Scientist: What is the target, and where does the binder sit?

Colleague: It is flavodoxin from Desulfovibrio. An 86-residue helical minibinder lies against one of its helices and the neighbouring loops. All structures and outcomes here are computed rather than measured.

Scientist: The target sequence is: MKSTFRPTRRFFLKQATTGALALGLFPLMGCAPAWGAAAKTPAAPGATGAAPGGKPLVVYFSRSGNTRRLAELIHKRVGGDILEITPVTPDPADSQATVDQAKREQADTARPAVNTKIADPGQYSVIFLGYPNWWSSMPMPVWTFVEQNGLDGKTIAPFCTHGGGGMGHSESDLKKLLPHARVLKGLAVRGTSAGGAEKTVEKWLEGLGNALIETTTGNPAIYPDGAY

The starting binder, our first working design, is: EESSIEELLKMAFNVLSKGYDPKKMTEYVRNALNMFGEEKDIEKLAKKIGFDPDKNITDDKKIEKFLKKLKKEYKKYYKKYKKKKK

A model of the two together, with the target as the first chain:
Amino acid sequence: MKSTFRPTRRFFLKQATTGALALGLFPLMGCAPAWGAAAKTPAAPGATGAAPGGKPLVVYFSRSGNTRRLAELIHKRVGGDILEITPVTPDPADSQATVDQAKREQADTARPAVNTKIADPGQYSVIFLGYPNWWSSMPMPVWTFVEQNGLDGKTIAPFCTHGGGGMGHSESDLKKLLPHARVLKGLAVRGTSAGGAEKTVEKWLEGLGNALIETTTGNPAIYPDGAY
Amino acid sequence: EESSIEELLKMAFNVLSKGYDPKKMTEYVRNALNMFGEEKDIEKLAKKIGFDPDKNITDDKKIEKFLKKLKKEYKKYYKKYKKKKK
Repeated sequence: MKSTFRPTRRFFLKQATTGALALGLFPLMGCAPAWGAAAKTPAAPGATGAAPGGKPLVVYFSRSGNTRRLAELIHKRVGGDILEITPVTPDPADSQATVDQAKREQADTARPAVNTKIADPGQYSVIFLGYPNWWSSMPMPVWTFVEQNGLDGKTIAPFCTHGGGGMGHSESDLKKLLPHARVLKGLAVRGTSAGGAEKTVEKWLEGLGNALIETTTGNPAIYPDGAY
Repeated sequence: EESSIEELLKMAFNVLSKGYDPKKMTEYVRNALNMFGEEKDIEKLAKKIGFDPDKNITDDKKIEKFLKKLKKEYKKYYKKYKKKKK
């Protein structure tokens, strides 16, 4: 009789049957009501705390502060947690060095190290992911963050600041990185308008809520409690 | 501590010094403007010299005109900056 229970393999199977993987943290968050509406949703397994009405996360990368200002406006409306993606090696102070570094990192498919980690991704129903448009997509530190933090299977609402290039191809890049995530229609705002984008954010959030209601048979509102 | 305008003018000078062909130059400038056109000073300067990032960022001819105008502004800045350093 071989009692070769490697604790890790047998432990995973046990967790799948007893609680931690009951209904799966990732699929449940991707299939639940979009993002912390007040509605009472079917209970996730109690050990995870990943209720379908979990709170939103606003997470962003910002060099100039414009993306930070937009993230703060979104967070004021949706509530939940807010978190900044910071690279381990700071961006150059020189603007041209930053442009050149961003181009090199993209060309090399680099994954620059970041300090930022999500301690418990299971608690979030929707991830609002913010970044500037660098070379038609997300800065490569954002790619690092996305790959390292268990976001596949989640609902992702991207938002972007730009100098005229819009979202670029960042939404399609996110879909490739996160093939099981629900990537919602993103918001693109000129960086110079980020601090005054309140009405634009409100319209975007309403559109997200309406789109989710139409595809999920009119279940409760997508907006977090207390945001409105 | 350099202003956003000083940084833009230095970038334009460096790009012109690299000897890129016109397509590489416009691609570089397009992406640099997209990255730094978020700043109010850069947006104001661009519009003053006839470049609207929202409408013109995909127009190579508009980018080339913008770069030529920045070259003129760089010459003014360099003379002023060199004079002040004395």

Would changing the binder by Glu7Phe help or hurt the interaction?

Colleague: It is predicted to hurt. Glu7, in the binder's first helix, hydrogen-bonds to target Ser95. A phenylalanine side chain cannot do that, and the variant has no reliable pose.

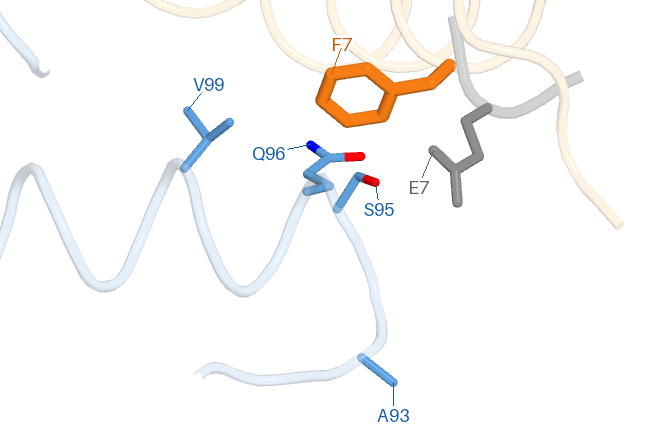
Glu7Phe near target Ser95 and Gln96, with the old side chain gray, the new one orange and target residues blue. In every panel, a dashed line is a polar contact in that particular model; the text counts only contacts that most of the models share.

Scientist: Do Asn31Lys, Leu33Trp and Glu43His together strengthen binding?

Colleague: No, predicted binding gets much weaker. Binder Asn31 rests on target Trp135, Leu33 grazes target Gly163, and Glu43 forms a salt bridge with target Arg190. Added bulk or the lost negative charge could matter, but the variant's placement is uncertain.

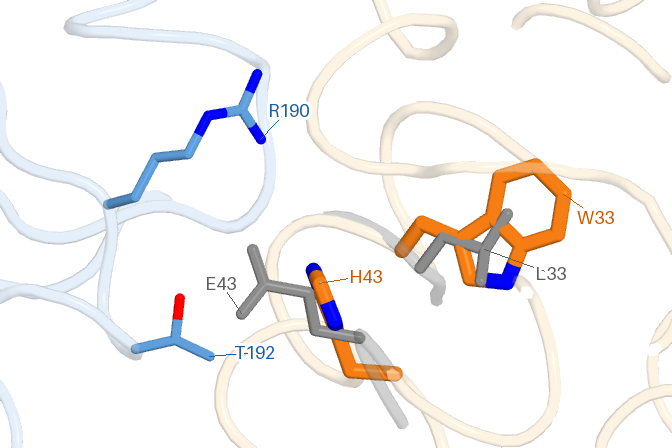
Leu33Trp and Glu43His with target Arg190 and Thr192.

Scientist: How do Asn31Gln, Met35Asp and Lys40Phe change affinity?

Colleague: They probably lower it sharply, and no dependable complex is predicted. Met35, in the binder's second helix, nestles against target Thr98, Val99 and Trp134, a largely nonpolar patch ill suited to aspartate. The other changes affect contacts with target Trp135 and Thr192, so they may contribute.

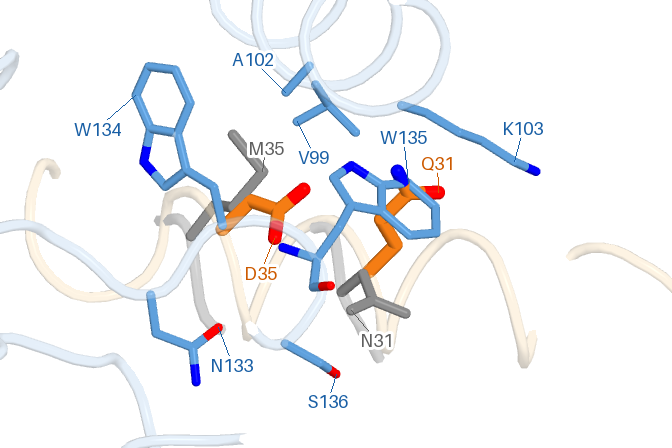
Met35Asp and Asn31Gln laid onto the earlier pose, near target Val99, Trp134 and Trp135.

Scientist: How does Ala32Asp fare against the working design?

Colleague: Far worse in the prediction, with no settled pose. The binder's small Ala32 touches target Val99. Aspartate would probably have to shed water there without gaining a polar partner.

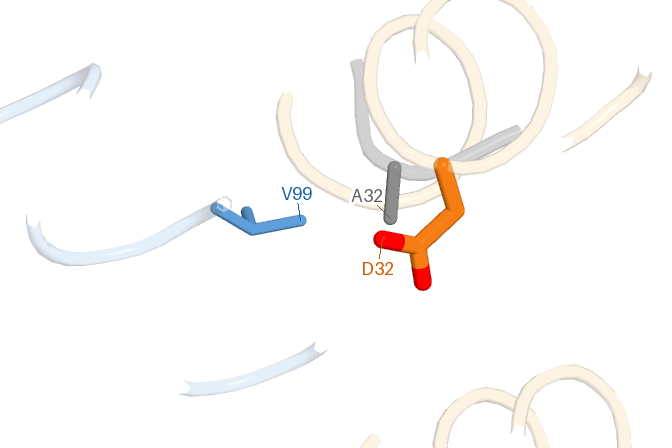
Ala32Asp beside target Val99.

Scientist: Which binds more tightly, the working design or a variant with Lys18Tyr, Gly37Trp and Glu38Leu?

Colleague: The working design is expected to. The changes remove the groups behind binder Lys18's salt bridge to target Asp100 and Glu38's hydrogen bond to target Asn66. They also replace a flexible loop glycine whose backbone bonds to target Arg190. The new contacts are unresolved.

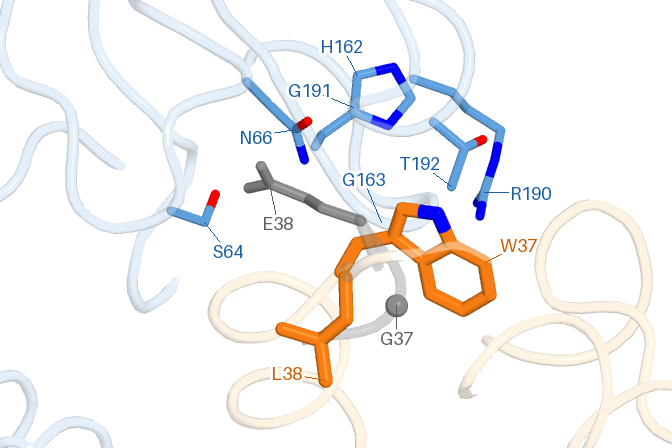
Glu38Leu and Gly37Trp laid onto the earlier pose, near target Asn66, Arg190 and Thr192.

Scientist: Would Met35Asp alone help or hurt?

Colleague: It is predicted to hurt badly, again leaving no trustworthy pose. This change is damaging by itself, probably because it trades methionine's packing on target Val99 and Trp134 for a buried charge.

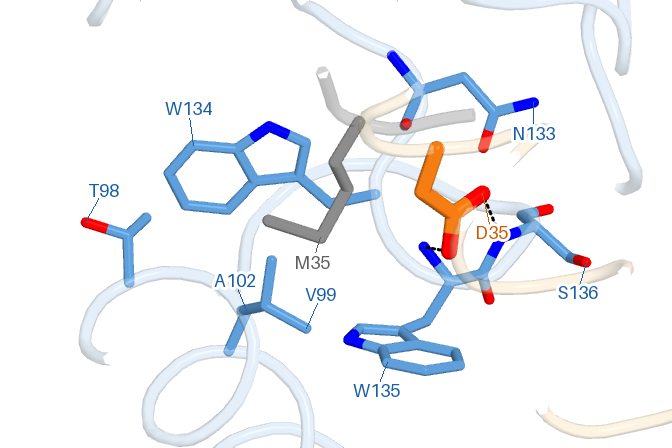
Met35Asp with target Thr98, Val99 and Trp134.

Scientist: Does Asn34Ser strengthen binding?

Colleague: No, modelled binding gets weaker. From the binder's second helix, Asn34 hydrogen-bonds to the target backbone at Asn133, Gly163, Gly164 and Gly165. Serine keeps only the Asn133 link, probably being too short to span both loops. A new bond from binder Asn31 to target Trp135 apparently cannot compensate.

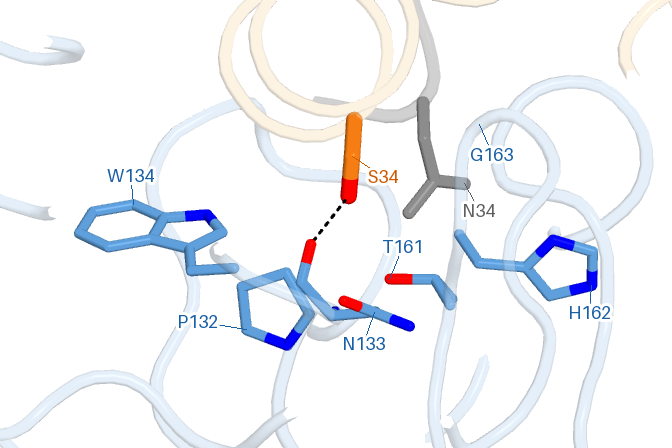
Asn34Ser near target Asn133 and Gly163, with the old binder laid onto the new pose.

Scientist: How do Glu27Leu, Asn34Thr and Glu43Gln change affinity?

Colleague: They are expected to lower it greatly. Binder Glu27 lies against target Trp135, Asn34 supplies that hydrogen-bond network, and Glu43 pairs with target Arg190. Losing the network's amide and the salt bridge's charge could both be costly, but no clear pose shows what replaces them.

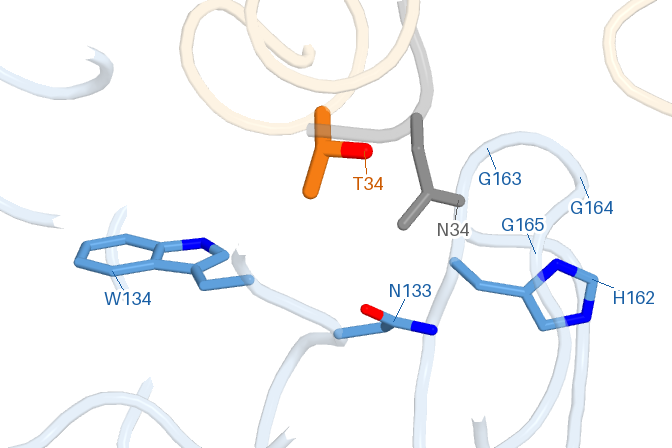
Asn34Thr laid onto the earlier pose, near target Asn133 and Gly163 to Gly165.

Scientist: How does Val15Pro fare?

Colleague: Worse, by prediction, and its position on the target is uncertain. Binder Val15 only brushes target Gln96, so contacts explain little. Proline lacks a backbone amide hydrogen and may disrupt the first helix.

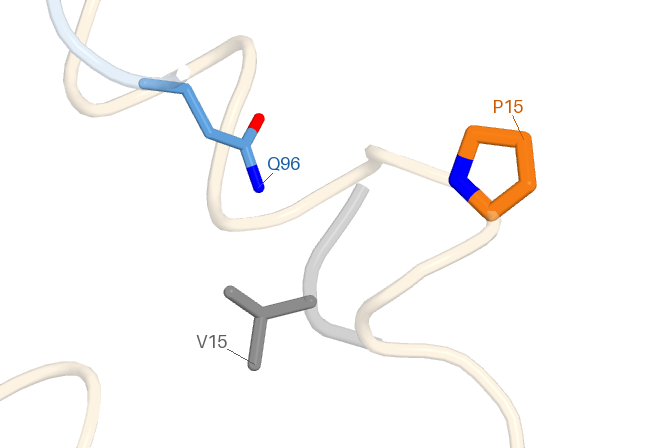
Val15Pro laid onto the earlier pose, beside target Gln96.

Scientist: Compare Leu33Gln, Phe36Met and Glu43Val together with the working design. Which binds more tightly?

Colleague: The predictions favor the working design. There, binder loop residue Phe36 lies against target Arg63, Ser95, Thr98 and Val99, while Leu33 makes little contact. Valine at 43 cannot keep the salt bridge to target Arg190, but with three changes and no firm pose, the cause stays open.

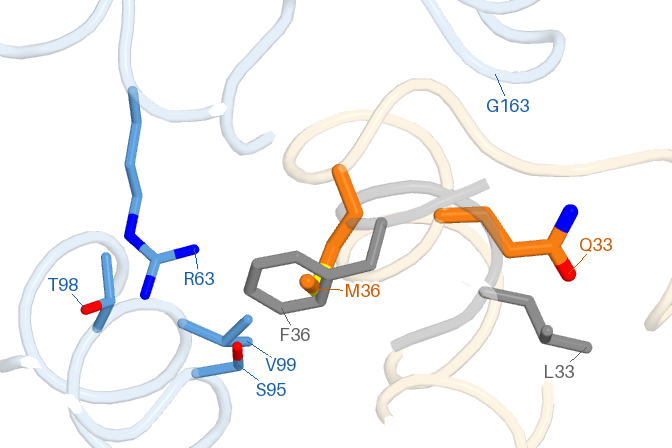
Phe36Met and Leu33Gln with target Arg63, Ser95, Val99 and Gly163.

Scientist: Would Asn31Gln, Gly37Ala and Ile57Pro help or hurt?

Colleague: Hurt, according to the prediction. The original residues meet target Trp135, Arg190 and Gly164, respectively. Alanine and proline restrict the backbone and might reshape the binder's loops, though the variant cannot be placed reliably.

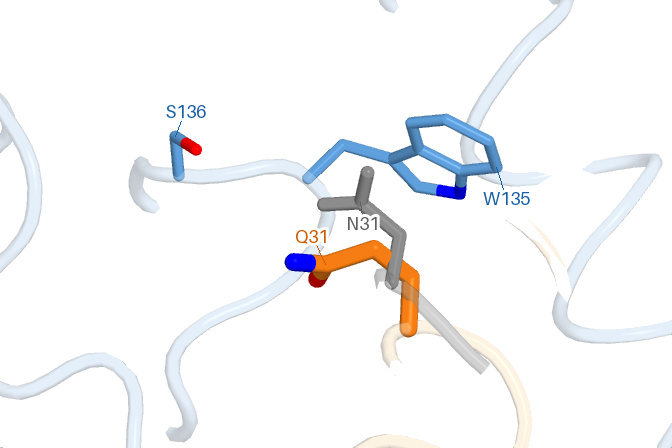
Asn31Gln laid onto the earlier pose, near target Trp135 and Ser136.

Scientist: Do Asn31Thr, Glu39Asp and Asp60Pro strengthen binding?

Colleague: Yes, predicted binding strengthens, and all three enter the working design. Where binder Asn31 touches only target Trp135, threonine also reaches Val99 and Trp134 and hydrogen-bonds to the Trp135 backbone. Its methyl and hydroxyl groups seem suited to this mixed surface. The pose shifts, with binder Glu27 gaining a bond to target Ser136 and binder Tyr28 losing one to target Asp100. Neither Asp39 nor Pro60 steadily contacts the target, but this trial cannot credit threonine alone.

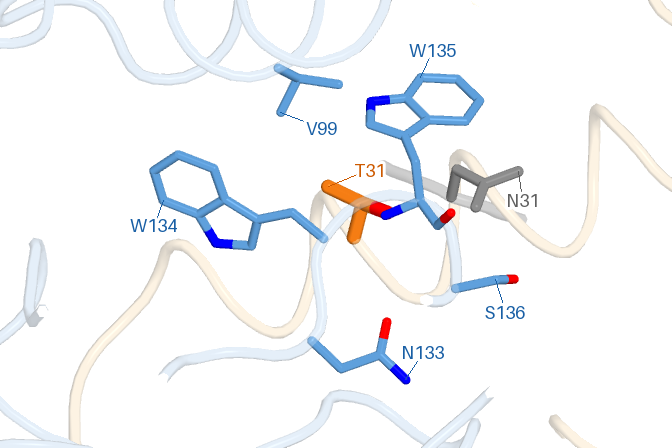
Asn31Thr with target Val99, Trp134 and Trp135.

Scientist: How does Thr31Gln change affinity?

Colleague: Computed affinity falls steeply. Glutamine keeps the packing and hydrogen bond with target Trp135, but loses Val99 and Trp134 as the pose moves. That suggests the hydrogen bond is insufficient without threonine's compact fit.

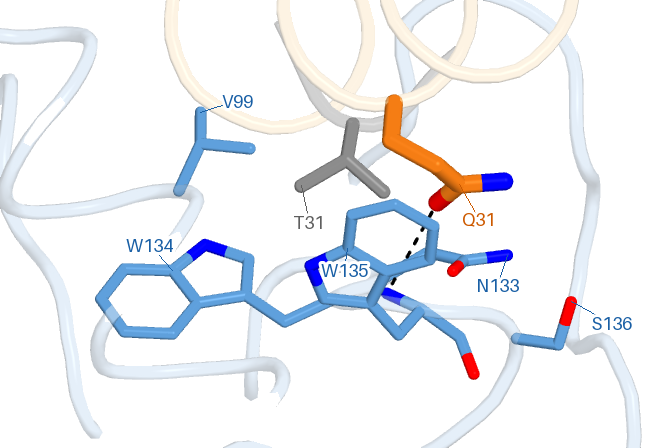
Thr31Gln with target Val99, Trp134 and Trp135.

Scientist: How does Met35Phe fare?

Colleague: Far worse in the model, with no convincing pose. Binder Met35 now fits among target Arg63, Thr98, Val99 and Trp134. Phenylalanine is also hydrophobic, so this spot probably needs a slim, flexible chain as well.

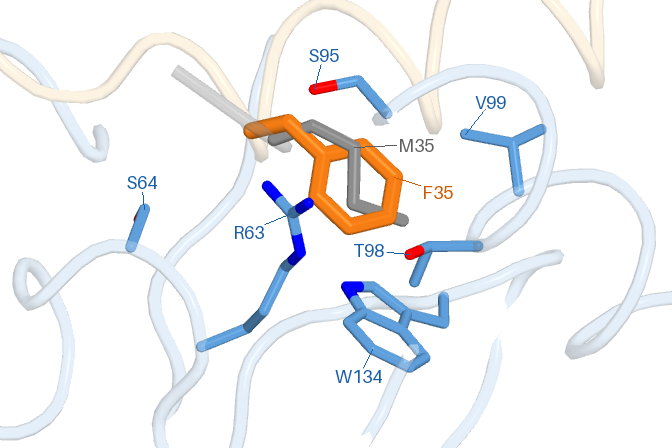
Met35Phe among target Arg63, Thr98, Val99 and Trp134.

Scientist: Which binds more tightly, the Thr31Glu variant or the working design?

Colleague: The working design, by a wide predicted margin. The pose shifts and glutamate merely rests on target Trp135, losing the backbone bond and the contacts with Val99 and Trp134. Like glutamine, it seems too long, and its charge may add a penalty.

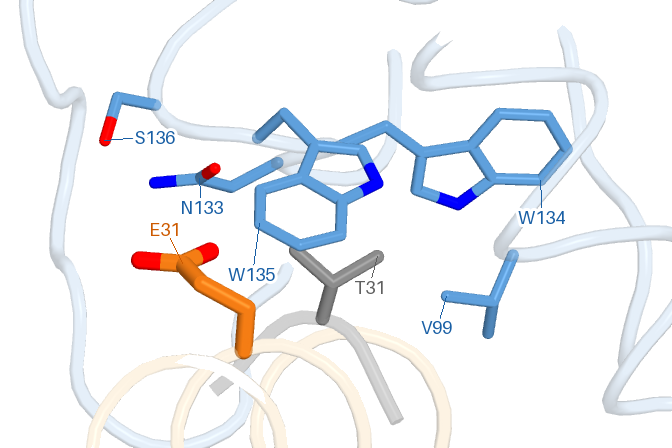
Thr31Glu with target Val99, Trp134 and Trp135.

Scientist: Would Leu8Phe help or hurt?

Colleague: It is predicted to help, and joins the working design. Neither side chain at this first-helix position steadily touches the target. Elsewhere, binder Met11 gains contact with target Val99 and binder Glu43 bonds to target Thr192, while binder Ile57 leaves target Gly164. Packing within the binder may change, but the contacts give no direct explanation.

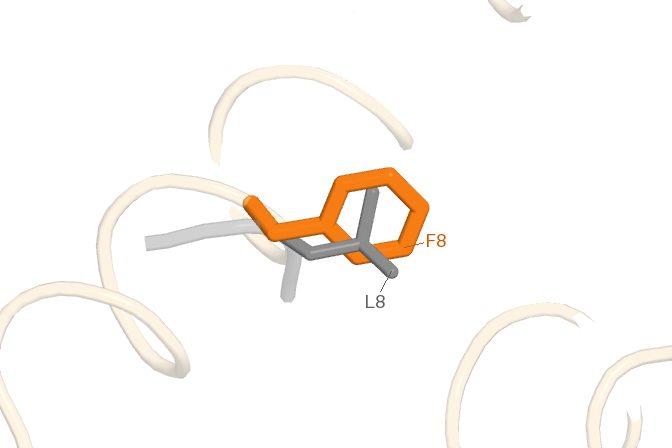
Leu8Phe, with the old binder laid onto the new pose and no target residue close enough to draw.

Scientist: Does Phe36Val strengthen binding?

Colleague: Yes, modelled binding is stronger, so it is carried forward. In the current pose, binder Phe36 only skims target Ser64, Asn66 and Ser95. With valine, the backbone here hydrogen-bonds to target Asn66, perhaps because the smaller side chain lets the loop settle. Binder Glu7 also loses a potentially repulsive approach to target Asp94, although its bond to the target's Ser95 backbone goes too.

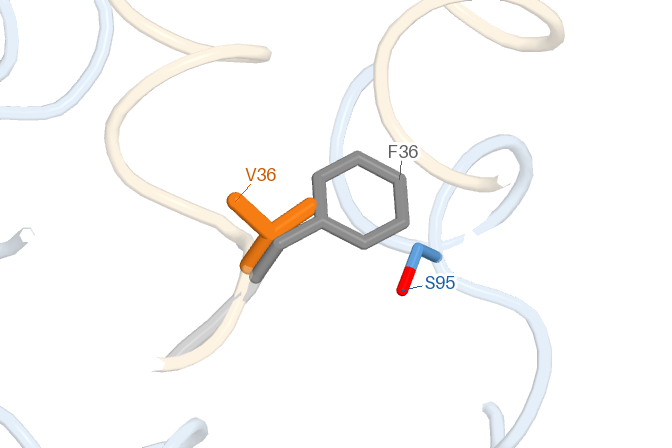
Phe36Val near target Ser95.

Scientist: How does Asn34Leu change affinity?

Colleague: It is expected to lower it greatly. Binder Asn34 now bonds to the backbones of target Asn133, Thr161 and His162. Leucine sits against target Pro132, Thr161 and His162, probably leaving polar backbone groups unsatisfied. Binder Val36's bond to target Asn66 also disappears.

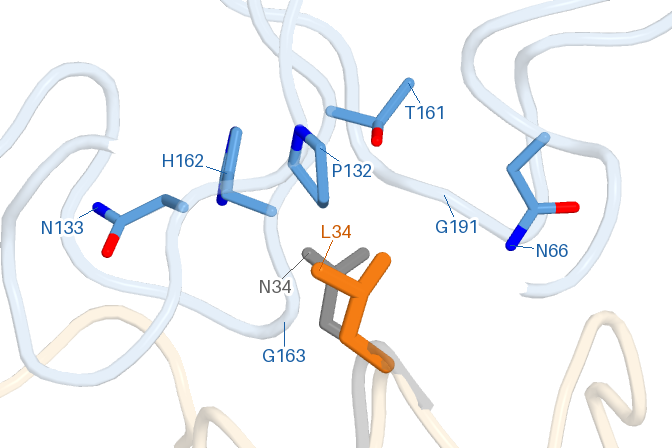
Asn34Leu with target Pro132, Asn133, Thr161 and His162.

Scientist: Which design is best overall?

Colleague: The one carrying Leu8Phe, Asn31Thr, Phe36Val, Glu39Asp and Asp60Pro. It is predicted to bind far better than the start, with a confidently modelled interface. Its sequence is: EESSIEEFLKMAFNVLSKGYDPKKMTEYVRTALNMVGEDKDIEKLAKKIGFDPDKNITDPKKIEKFLKKLKKEYKKYYKKYKKKKK

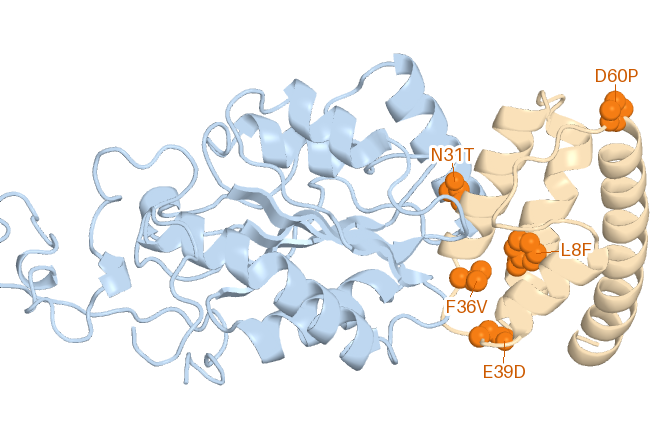
The final complex, with the target pale blue, the binder pale orange and side chains that differ from the start as orange spheres.

Scientist: What does this target want from a binder?

Colleague: The predictions favor a closely fitted second helix. That means compact threonine at 31 against target Val99, Trp134 and Trp135, asparagine at 34 bonding to the target backbone, and flexible, nonpolar methionine at 35. In the final pose they prefer valine to phenylalanine at binder position 36, and phenylalanine to leucine at 8, away from the interface.

Around that core, they favor keeping binder Glu7 for target Ser95. Binder Lys18, Glu38, Glu43 and Asp54 make salt bridges, the first to target Asp100, the second to Arg69 and the last two to Arg190, though none is tested alone. They disfavor glutamine or glutamate at binder position 31, aspartate at 32 or 35, serine or leucine at 34, phenylalanine at 35, and proline at 15 within the first helix.